Side-chain replacements in a minibinder for the ribonuclease P protein

The target is the protein component of ribonuclease P from Gammaproteobacteria, part of the enzyme that trims precursor tRNAs. Its site combines helix, strand and loop residues, with aromatic and aliphatic side chains alongside several lysines and arginines.

Target sequence: MNHYGFPRQVRLLSAEDYRNVFNDVTCKVSNRHILFLARESNTQQARVGLVVAKKNVRKAVERNRFKRLVRESFRLHQHTIEPLDIVVLSRLGVSDLDNQTIIKQLDNLWQRLNKRAIDNKLKSSSKPHQADHQQKVKNNG

The binder has 66 residues and meets this site mainly through two helices.

Starting binder sequence: HNYERVIITLGGFTADVLRGSERELRAAIAKHERLFRALESEEDRDDVLDILVVIWLFFQEVLAAQ

Structure prediction before any mutation:
């Protein structure tokens, strides 16, 4: 079980970590109750930070429940998610949902986030062989 | 709603955010980021983070609207 913990290296820790996401959102997915904001990470793996505001989730036990569910869902998906820095924000009403519903919503959002990040890379490349640029070139496309 | 009250508990930042220049907003962000780094308990850090998120989002609105 220790192999699937939530170690510091997969967490946004400093205010700068969070601010860098808010200043440069490249992927955004949401539903009525949950919002993901993300940018490309400087690391080789996805990292996650949580914002569960008291104004949206008044009871501490409910904030802690949502945090646990997010961490568990991320832990199970972390090896398939693109290397993004991700802020997960609760929206109003999320504490009205049971655990199974929240987990299903999180699972869907990870998949949508990952697709969006992959699609963004394809658009910025536009060509099959971008990395090889020495002579501008024609991308031949 | 009266979001000034959230920031007043941290020394009146709300008034500066609503009427400040870009430079004043950047200084307020830096002040609260220093608070976040200095706090030890998760609950206190979460409280400051809630305020920082409001300031960061407001700053983006100010930049877009100016």
């Amino acid at each position: 079980m220790n192999h699937y913990g939530f170690p510091r290296q997969v967490r946004l820790l400093s205010a700068e970590d969070y601010r860098n996401v808010f200043n440069d959102v490249t992927c955004k997915v949401s539903n009525r109750h949950i919002l993901f904001l993300a940018r490309e990470s400087n690391t080789q793996q996805a990292r996650v930070g949580l914002v569960v505001a008291k104004k949206n989730v008044r009871k501490a036990v409910e904030r802690n429940r949502f945090k646990r569910l997010v961490r568990e869902s991320f832990r199970l998906h972390q090896h398939t998610i693109e290397p993004l820095d991700i802020v997960v924000l609760s929206r109003l009403g999320v504490s009205d949902l049971d655990n199974q519903t929240i987990i299903k919503q999180l699972d869907n959002l990870w998949q949508r986030l990952n697709k969006r990040a992959i699609d963004n890379k394809l658009k910025s490349s536009s060509k099959p062989h971008q990395a090889d640029h020495q002579q501008k070139v024609k991308n031949n496309g | 709603h009266n979001y000034e009250r959230v920031i007043i508990t941290l020394g009146g930042f709300t008034a500066d955010v609503l009427r400040g220049s870009e430079r004043e907003l950047r200084a307020a962000i830096a002040k609260h980021e220093r608070l976040f780094r200095a706090l030890e308990s998760e609950e206190d850090r979460d409280d400051v983070l809630d305020i920082l998120v409001v300031i960061w989002l407001f700053f983006q609105e100010v930049l877009a609207a100016q």

Every structure and every effect on binding described here comes from computation, not from experiment. Each trial makes one or two replacements in the incumbent, the best design so far, and is ranked against it. Target residues are always marked as such, and all others belong to the binder.

1. Problem: Val53→Leu/Gln60→Met alters the second helix, where Val53 rests against target Phe22 and Val51, and Gln60 hydrogen-bonds to target Asn23. True or false: the pair would favor binding. Solution: False; it is predicted to disfavor binding, and the starting design stays. The variant cannot be placed reliably on the target. Crowding by the larger leucine or loss of the polar amide could be responsible.

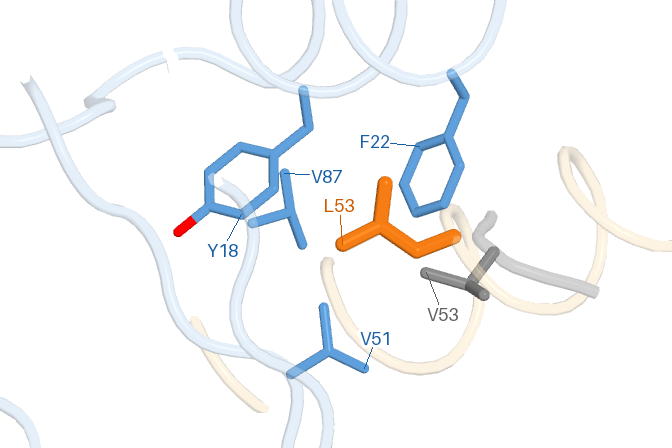
Val53→Leu, with the old side chain in gray, the new one in orange, and target Tyr18, Phe22, Val51 and Val87 in blue. These views use one predicted model apiece and draw its polar contacts as dashes; the discussion ignores those that don't recur across predictions.

2. Problem: Asp47→Pro/Leu49→Phe replaces two second-helix residues, an aspartate salt-bridged to target Lys54 and a leucine lying against target Tyr18 and Val51. Keep, cut, or indifferent? Solution: Cut; predicted binding worsens. No dependable pose emerges. Proline removes a charge and tends to disrupt helices, while phenylalanine needs more room than leucine, so either could contribute.

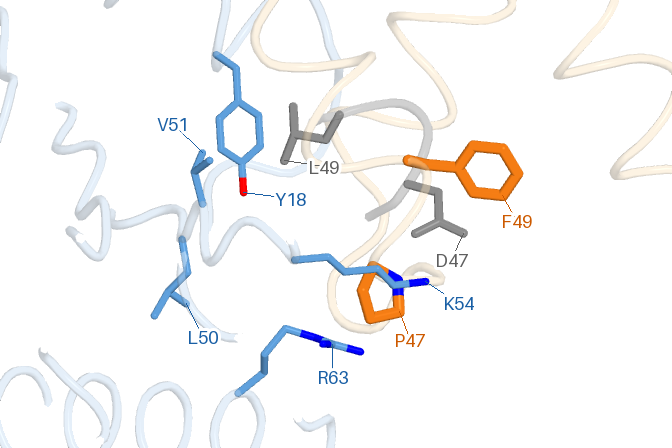
Asp47→Pro/Leu49→Phe laid onto the earlier design's pose, with target Tyr18, Leu50, Val51, Lys54 and Arg63.

3. Problem: Would Glu33→Gln/Leu49→Ala be a gain or a loss? Glu33, in the first helix, touches target Ala15 and forms a salt bridge with target Arg19, while Leu49 meets target Tyr18 and Val51. Solution: A predicted loss. The new contacts are uncertain, but glutamine cannot form a salt bridge, and alanine probably covers too little of the hydrophobic surface.

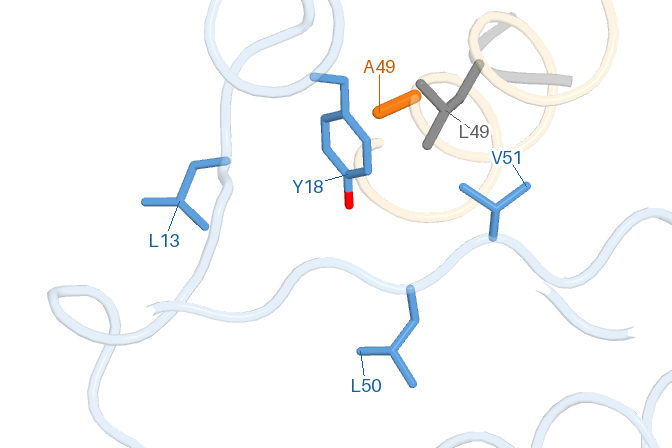
Leu49→Ala, with target Leu13, Tyr18, Leu50 and Val51.

4. Problem: How would you describe the impact of Glu42→Leu/Trp56→Phe? In the second helix, Glu42 pairs with target Lys67 and Arg71, and Trp56 spreads across target Ala15, Tyr18, Arg19 and Phe22. Solution: Strongly negative, by prediction. The model settles on no trustworthy arrangement. A smaller ring may cover less of the target helix, and leucine offers nothing to the positive charges, but the two effects cannot be separated.

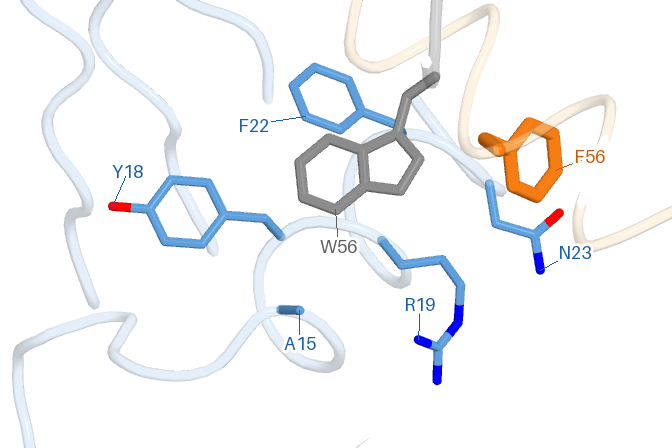
Trp56→Phe, with target Ala15, Tyr18, Arg19, Phe22 and Asn23.

5. Problem: Should Arg37→Asp/Asp50→Glu be carried forward? Arg37, in the first helix, has no lasting target contact. Asp50, in the second, touches target Ala53 and hydrogen-bonds to the backbone of target Lys54. Solution: Yes; predicted binding improves greatly, making this the incumbent. The binder shifts, Asp37 meets target Ser14 and hydrogen-bonds to the backbone of target Ala15, and Phe36 reaches target Tyr18. Glu50 keeps its predecessor's contacts. Aspartate can accept a hydrogen bond from a backbone NH, as arginine's side chain cannot, which may explain part of the pair's gain.

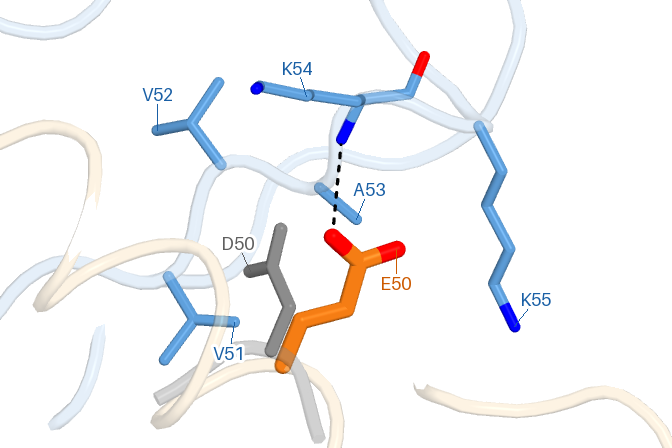
Asp50→Glu, with target Val51, Val52, Ala53, Lys54 and Lys55.

6. Problem: Asp37→Ser replaces the residue now touching target Ser14 and bonded to the backbone of target Ala15. True or false: this would favor binding. Solution: False; computed binding weakens. Serine holds no steady contact, the pose moves, and Phe36 leaves target Tyr18. This single replacement supports a role for Asp37, whose carboxylate seems to anchor the first helix better than a short hydroxyl.

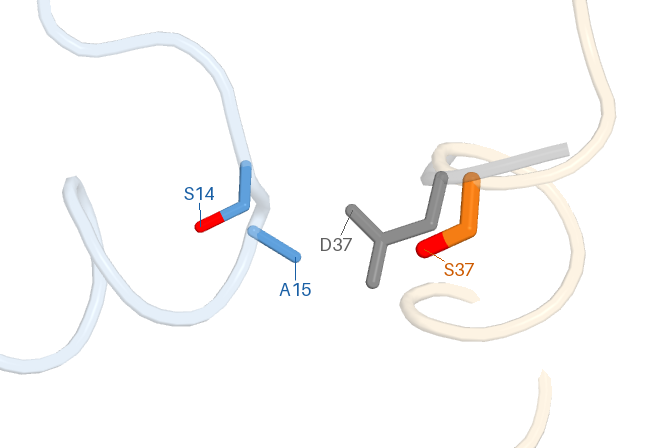
Asp37→Ser, with target Ser14 and Ala15.

7. Problem: Leu49→Phe, this time alone, replaces the leucine nestled against target Tyr18 and Val51. Keep, cut, or indifferent? Solution: Cut; predicted binding worsens sharply. Phenylalanine touches the same two residues, so the contacts alone do not explain the drop. Its rigid, flat ring may fit poorly in a space that suits branched leucine.

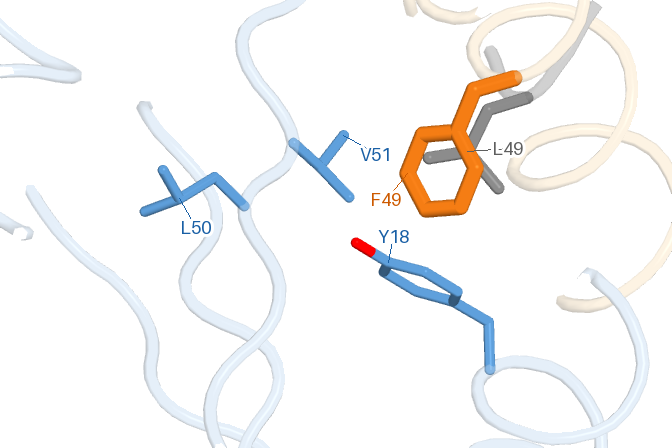
Leu49→Phe, with target Tyr18, Leu50 and Val51.

8. Problem: Would Ile55→Leu, at a second-helix position with no regular target contact, be a gain or a loss? Solution: A predicted gain, and the variant becomes the incumbent. Leu55 also stays off the target, although the pose shifts. No direct contact accounts for the result. Leucine favors helices more than isoleucine does and may adjust the binder's own packing.

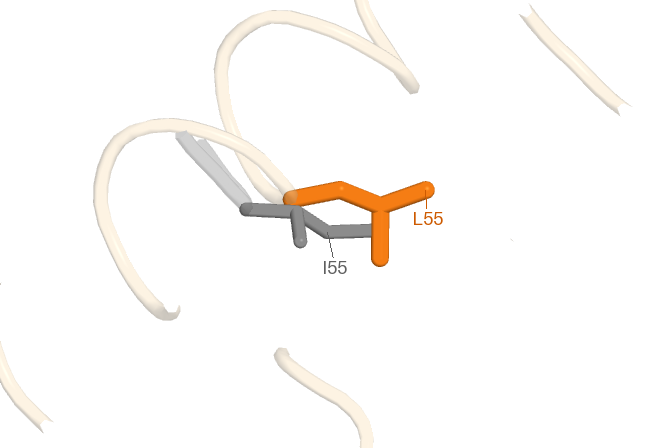
Ile55→Leu, with no target residue close enough to be drawn.

9. Problem: What is the impact of Gly11→Tyr/Gln60→Leu? Gly11, in a loop, grazes target Ser90 and Arg91, and Gln60 hydrogen-bonds to target Asn23. Solution: Negligible, as modelled, so the incumbent stays. Tyr11 only brushes target Lys55, and Leu60 skims target Phe22 and Asn23. The Gln60 hydrogen bond appears dispensable, unless the tyrosine offsets its loss.

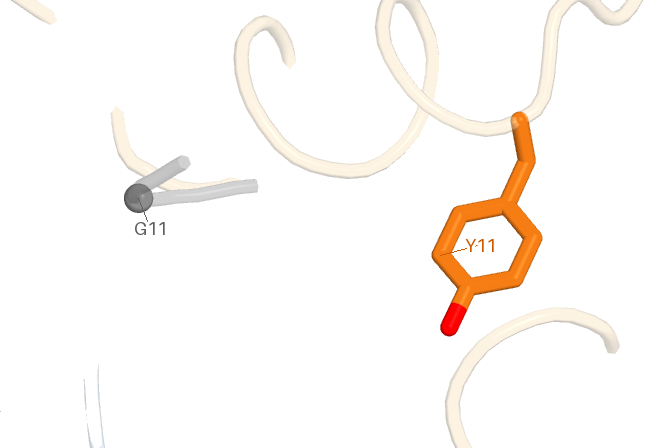
Gly11→Tyr, with the old binder laid onto the new pose and no target residue near enough to be drawn.

10. Problem: Should Glu42→Asp, which shortens the acid salt-bridged to target Lys67 and Arg71, be carried forward? Solution: Optional; predicted binding is about the same, and the incumbent keeps glutamate. Aspartate maintains neither bridge. These charge pairs may add little, as often happens when water competes for both partners.

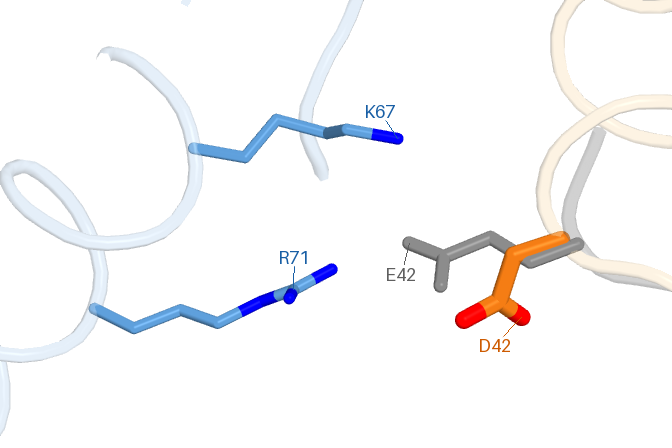
Glu42→Asp, with target Lys67 and Arg71.

11. Problem: Glu42→Pro removes altogether the charge that pairs with target Lys67 and Arg71. True or false: this would favor binding. Solution: False; binding is expected to be essentially unaffected, and Glu42 stays. Proline makes no lasting contact, again suggesting that the bridges matter little. It is probably tolerated because this position lies near the start of the helix.

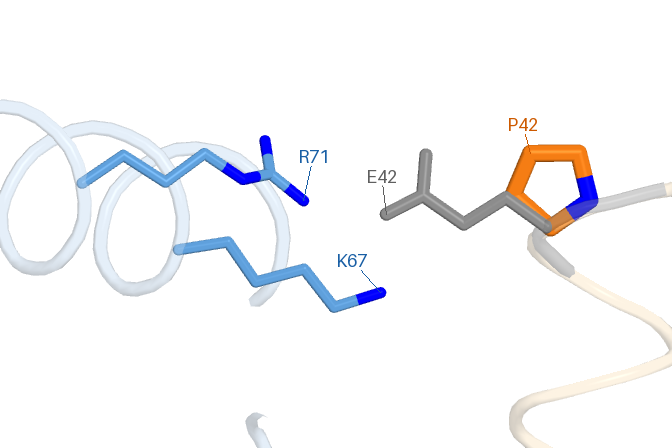
Glu42→Pro, with target Lys67 and Arg71.

12. Problem: Phe36→Asn/Leu49→Lys replaces a first-helix ring lying on target Ser14, Ala15 and Tyr18, and the leucine beside target Tyr18 and Val51. Keep, cut, or indifferent? Solution: Cut; modelled binding is far worse. Asn36 scarcely reaches target Ala15, while Lys49 retains leucine's partners. The binder shifts, and Arg45 loses its hydrogen bond to the backbone of target Leu13. Lost aromatic packing and a charge against nonpolar surface are both plausible causes.

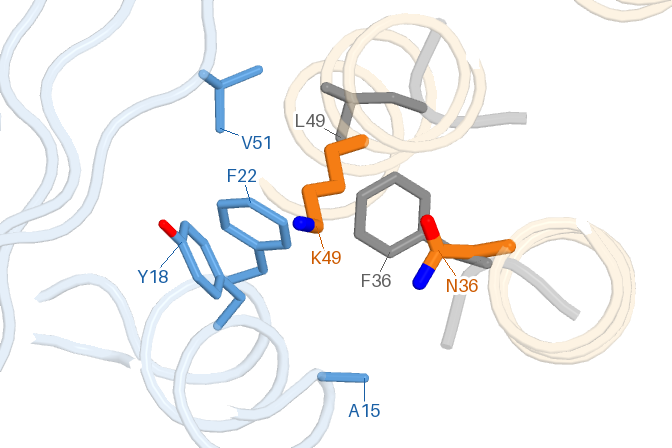
Phe36→Asn/Leu49→Lys, with the old binder laid onto the new pose, beside target Ala15, Tyr18, Phe22 and Val51.

13. Problem: Would Leu10→Met/Asp37→Phe be a gain or a loss? Leu10, in the first strand, leans on target Leu35, and Asp37 bonds to the backbone of target Ala15. Solution: A large predicted loss. Neither new residue keeps a target contact. In the altered pose, Glu33 stops packing against target Arg19, and Leu57 leaves target Phe22. Loss of the Asp37 anchor would agree with trial 6, though methionine may share the blame.

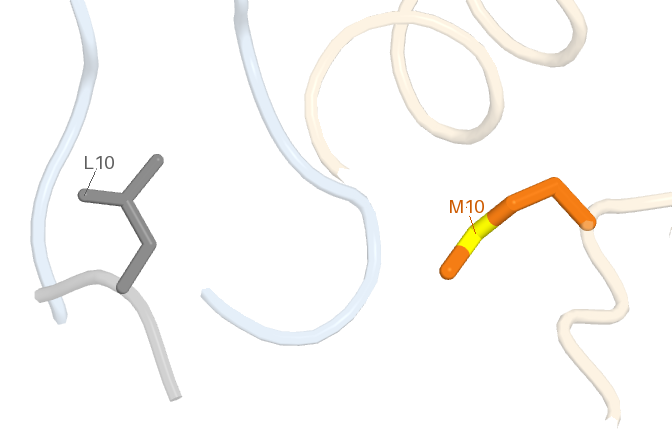
Leu10→Met, with the old binder laid onto the new pose and no target residue close enough to be drawn.

14. Problem: How would you describe the impact of Ala15→Arg/Arg45→Met? The binder's Ala15, in its second strand, has no steady target partner, while Arg45, in the second helix, hydrogen-bonds to the backbone of target Leu13. Solution: Strongly negative, according to the computation. The variant's placement is uncertain. Methionine cannot donate arginine's hydrogen bond, and a bulky charge in the strand might disturb the binder's fold.

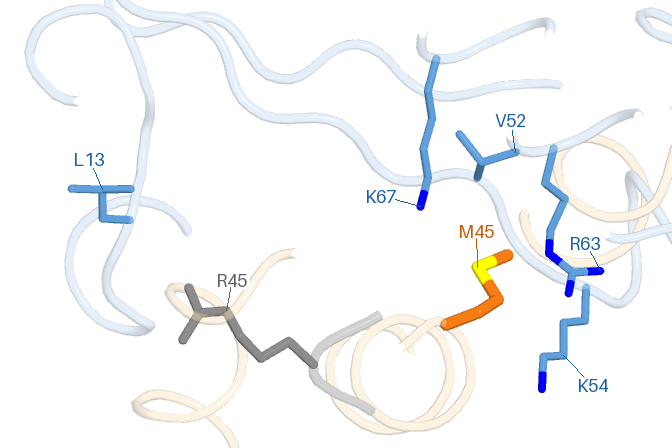
Arg45→Met laid onto the earlier design's pose, with target Leu13, Val52, Lys54, Arg63 and Lys67.

15. Problem: Should Leu10→Val/Trp56→Tyr be carried forward? Leu10 touches target Leu35, and Trp56 covers target Ala15, Tyr18, Arg19 and Phe22. Solution: Yes; it is predicted to boost binding and becomes the incumbent. Val10 just grazes target Lys54, and Tyr56 lies against target Arg19 and Phe22. As the pose shifts, Glu50 adds packing against target Lys54 and a hydrogen bond to the backbone of target Lys55. Leu57 leaves target Phe22, and Gln60 loses its bond to target Asn23. Closer seating against the target's lysine-bearing loop may outweigh these losses, but neither replacement earns the credit alone.

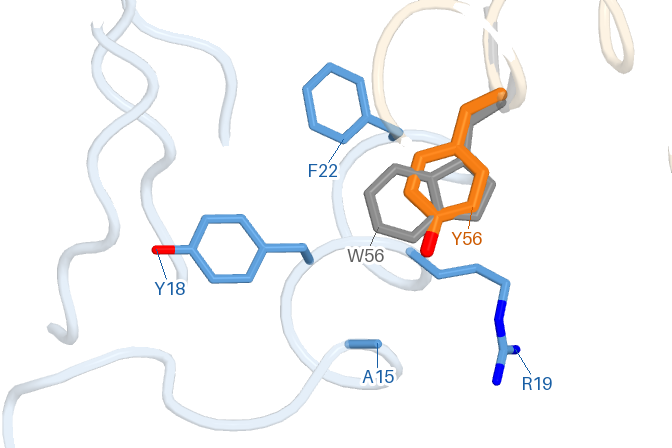
Trp56→Tyr, with target Ala15, Tyr18, Arg19 and Phe22.

16. Problem: True or false: Glu50→Thr/Tyr56→Trp would favor binding. Glu50 rests on target Ala53 and Lys54 and bonds to the backbone of target Lys54 and Lys55, while Tyr56 meets target Arg19 and Phe22. Solution: False; predicted binding hardly changes, and the incumbent stays. Thr50 merely brushes target Ala53, but Trp56 adds target Tyr18 to tyrosine's contacts, and Gln60 regains its bond to target Asn23. Gains and losses may cancel, or the Glu50 bonds may be worth less than they appear.

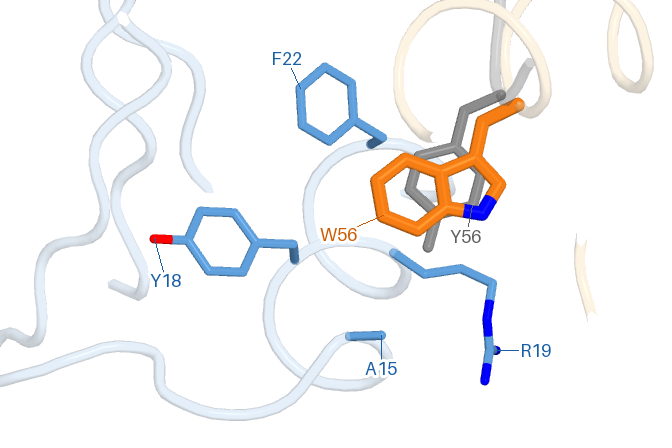
Tyr56→Trp, with target Ala15, Tyr18, Arg19 and Phe22.

17. Problem: Phe13→Tyr/Phe59→His alters rings in the second strand and second helix, neither in regular contact with the target. Keep, cut, or indifferent? Solution: Indifferent; computed binding is flat, and neither replacement is retained. Both new rings also stay clear of the target, which probably explains why their added polarity matters little.

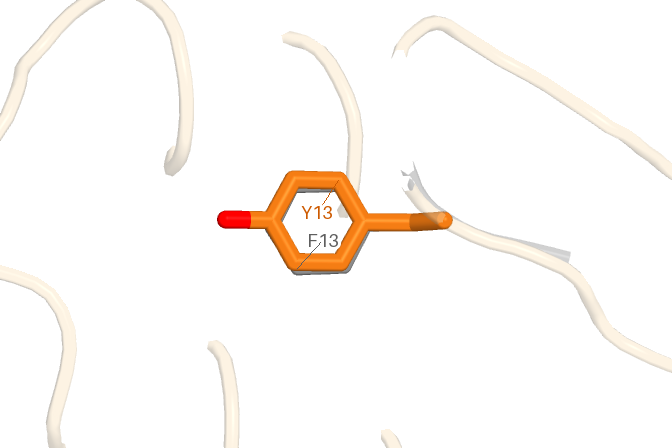
Phe13→Tyr, with no target residue near enough to be drawn.

18. Problem: Would Leu39→Val/Tyr56→Trp be a gain or a loss? Leu39 sits in a loop without a lasting target contact, and Tyr56 touches target Arg19 and Phe22. Solution: Neither one, by prediction, so the incumbent stands. Val39 gains no partner, while Trp56 again adds target Tyr18. Both rings seem acceptable at position 56, which cautions against crediting tyrosine alone for trial 15.

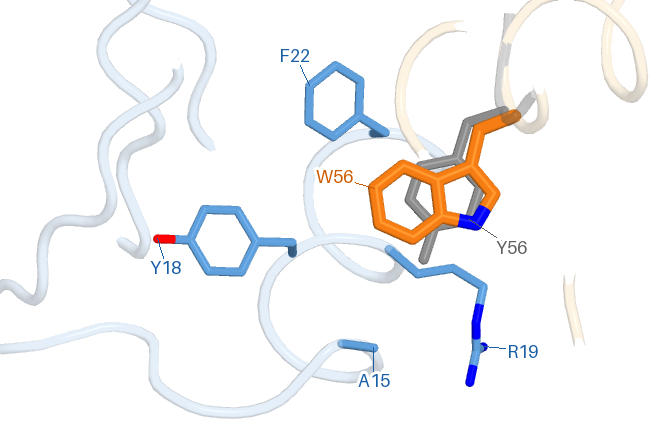
Tyr56→Trp, beside target Ala15, Tyr18, Arg19 and Phe22.

19. Problem: What is the impact of Glu33→Ala/Phe36→Asp? Glu33 lies against target Ala15 and Arg19, forming a salt bridge with the latter, and Phe36 covers target Ser14, Ala15 and Tyr18. Solution: Strongly negative, the model predicts. No reliable pose is found. Removing both a salt bridge and an aromatic surface probably costs the first helix much of its hold.

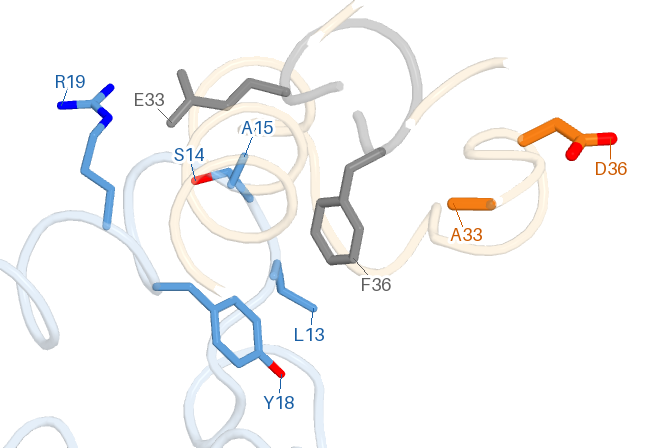
Glu33→Ala/Phe36→Asp laid onto the earlier design's pose, with target Leu13, Ser14, Ala15, Tyr18 and Arg19.

The best design overall is the variant from trial 15, carrying Leu10→Val/Arg37→Asp/Asp50→Glu/Ile55→Leu/Trp56→Tyr. Its predicted binding is far better than that of the start, and its interface is modelled with confidence.

Final binder sequence: HNYERVIITVGGFTADVLRGSERELRAAIAKHERLFDALESEEDRDDVLEILVVLYLFFQEVLAAQ

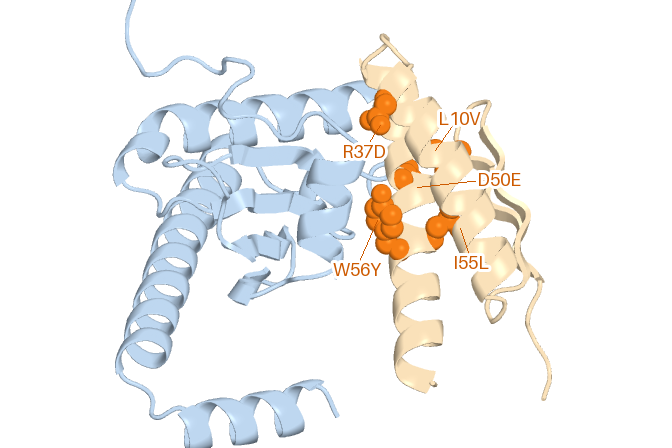
The whole final complex, with the target in pale blue, the binder in pale orange, and side chains that differ from the start as orange spheres.

What does this target want from a binder? The predictions favor a hydrophobic center laid over target Tyr18, Phe22 and Val51, built from Phe36, Leu49, Val53 and either tyrosine or tryptophan at position 56. The evidence is most direct at position 49, where leucine far outranks phenylalanine. The other preferences rest on paired replacements.

Around that center, the predictions favor side chains that hydrogen-bond to the target's backbone, most clearly Asp37 with target Ala15 and probably Arg45 with target Leu13. Acids complement the target's positive charges: Glu33 pairs with target Arg19, Glu43 and Asp47 with target Lys54, and Asp46 with target Lys67, although none of these is tested alone. Glu50 engages the loop at target Lys54 and Lys55, but threonine is tolerated there alongside Trp56. Positions 42 and 60 appear forgiving, while leucine at position 55 helps without any steady target contact.

The modelled results argue against phenylalanine at position 49 and against giving up Asp37. Less directly, they discourage a small or charged residue at 49, a small polar one at 36, loss of the charge at 33 or 45, and proline at 47.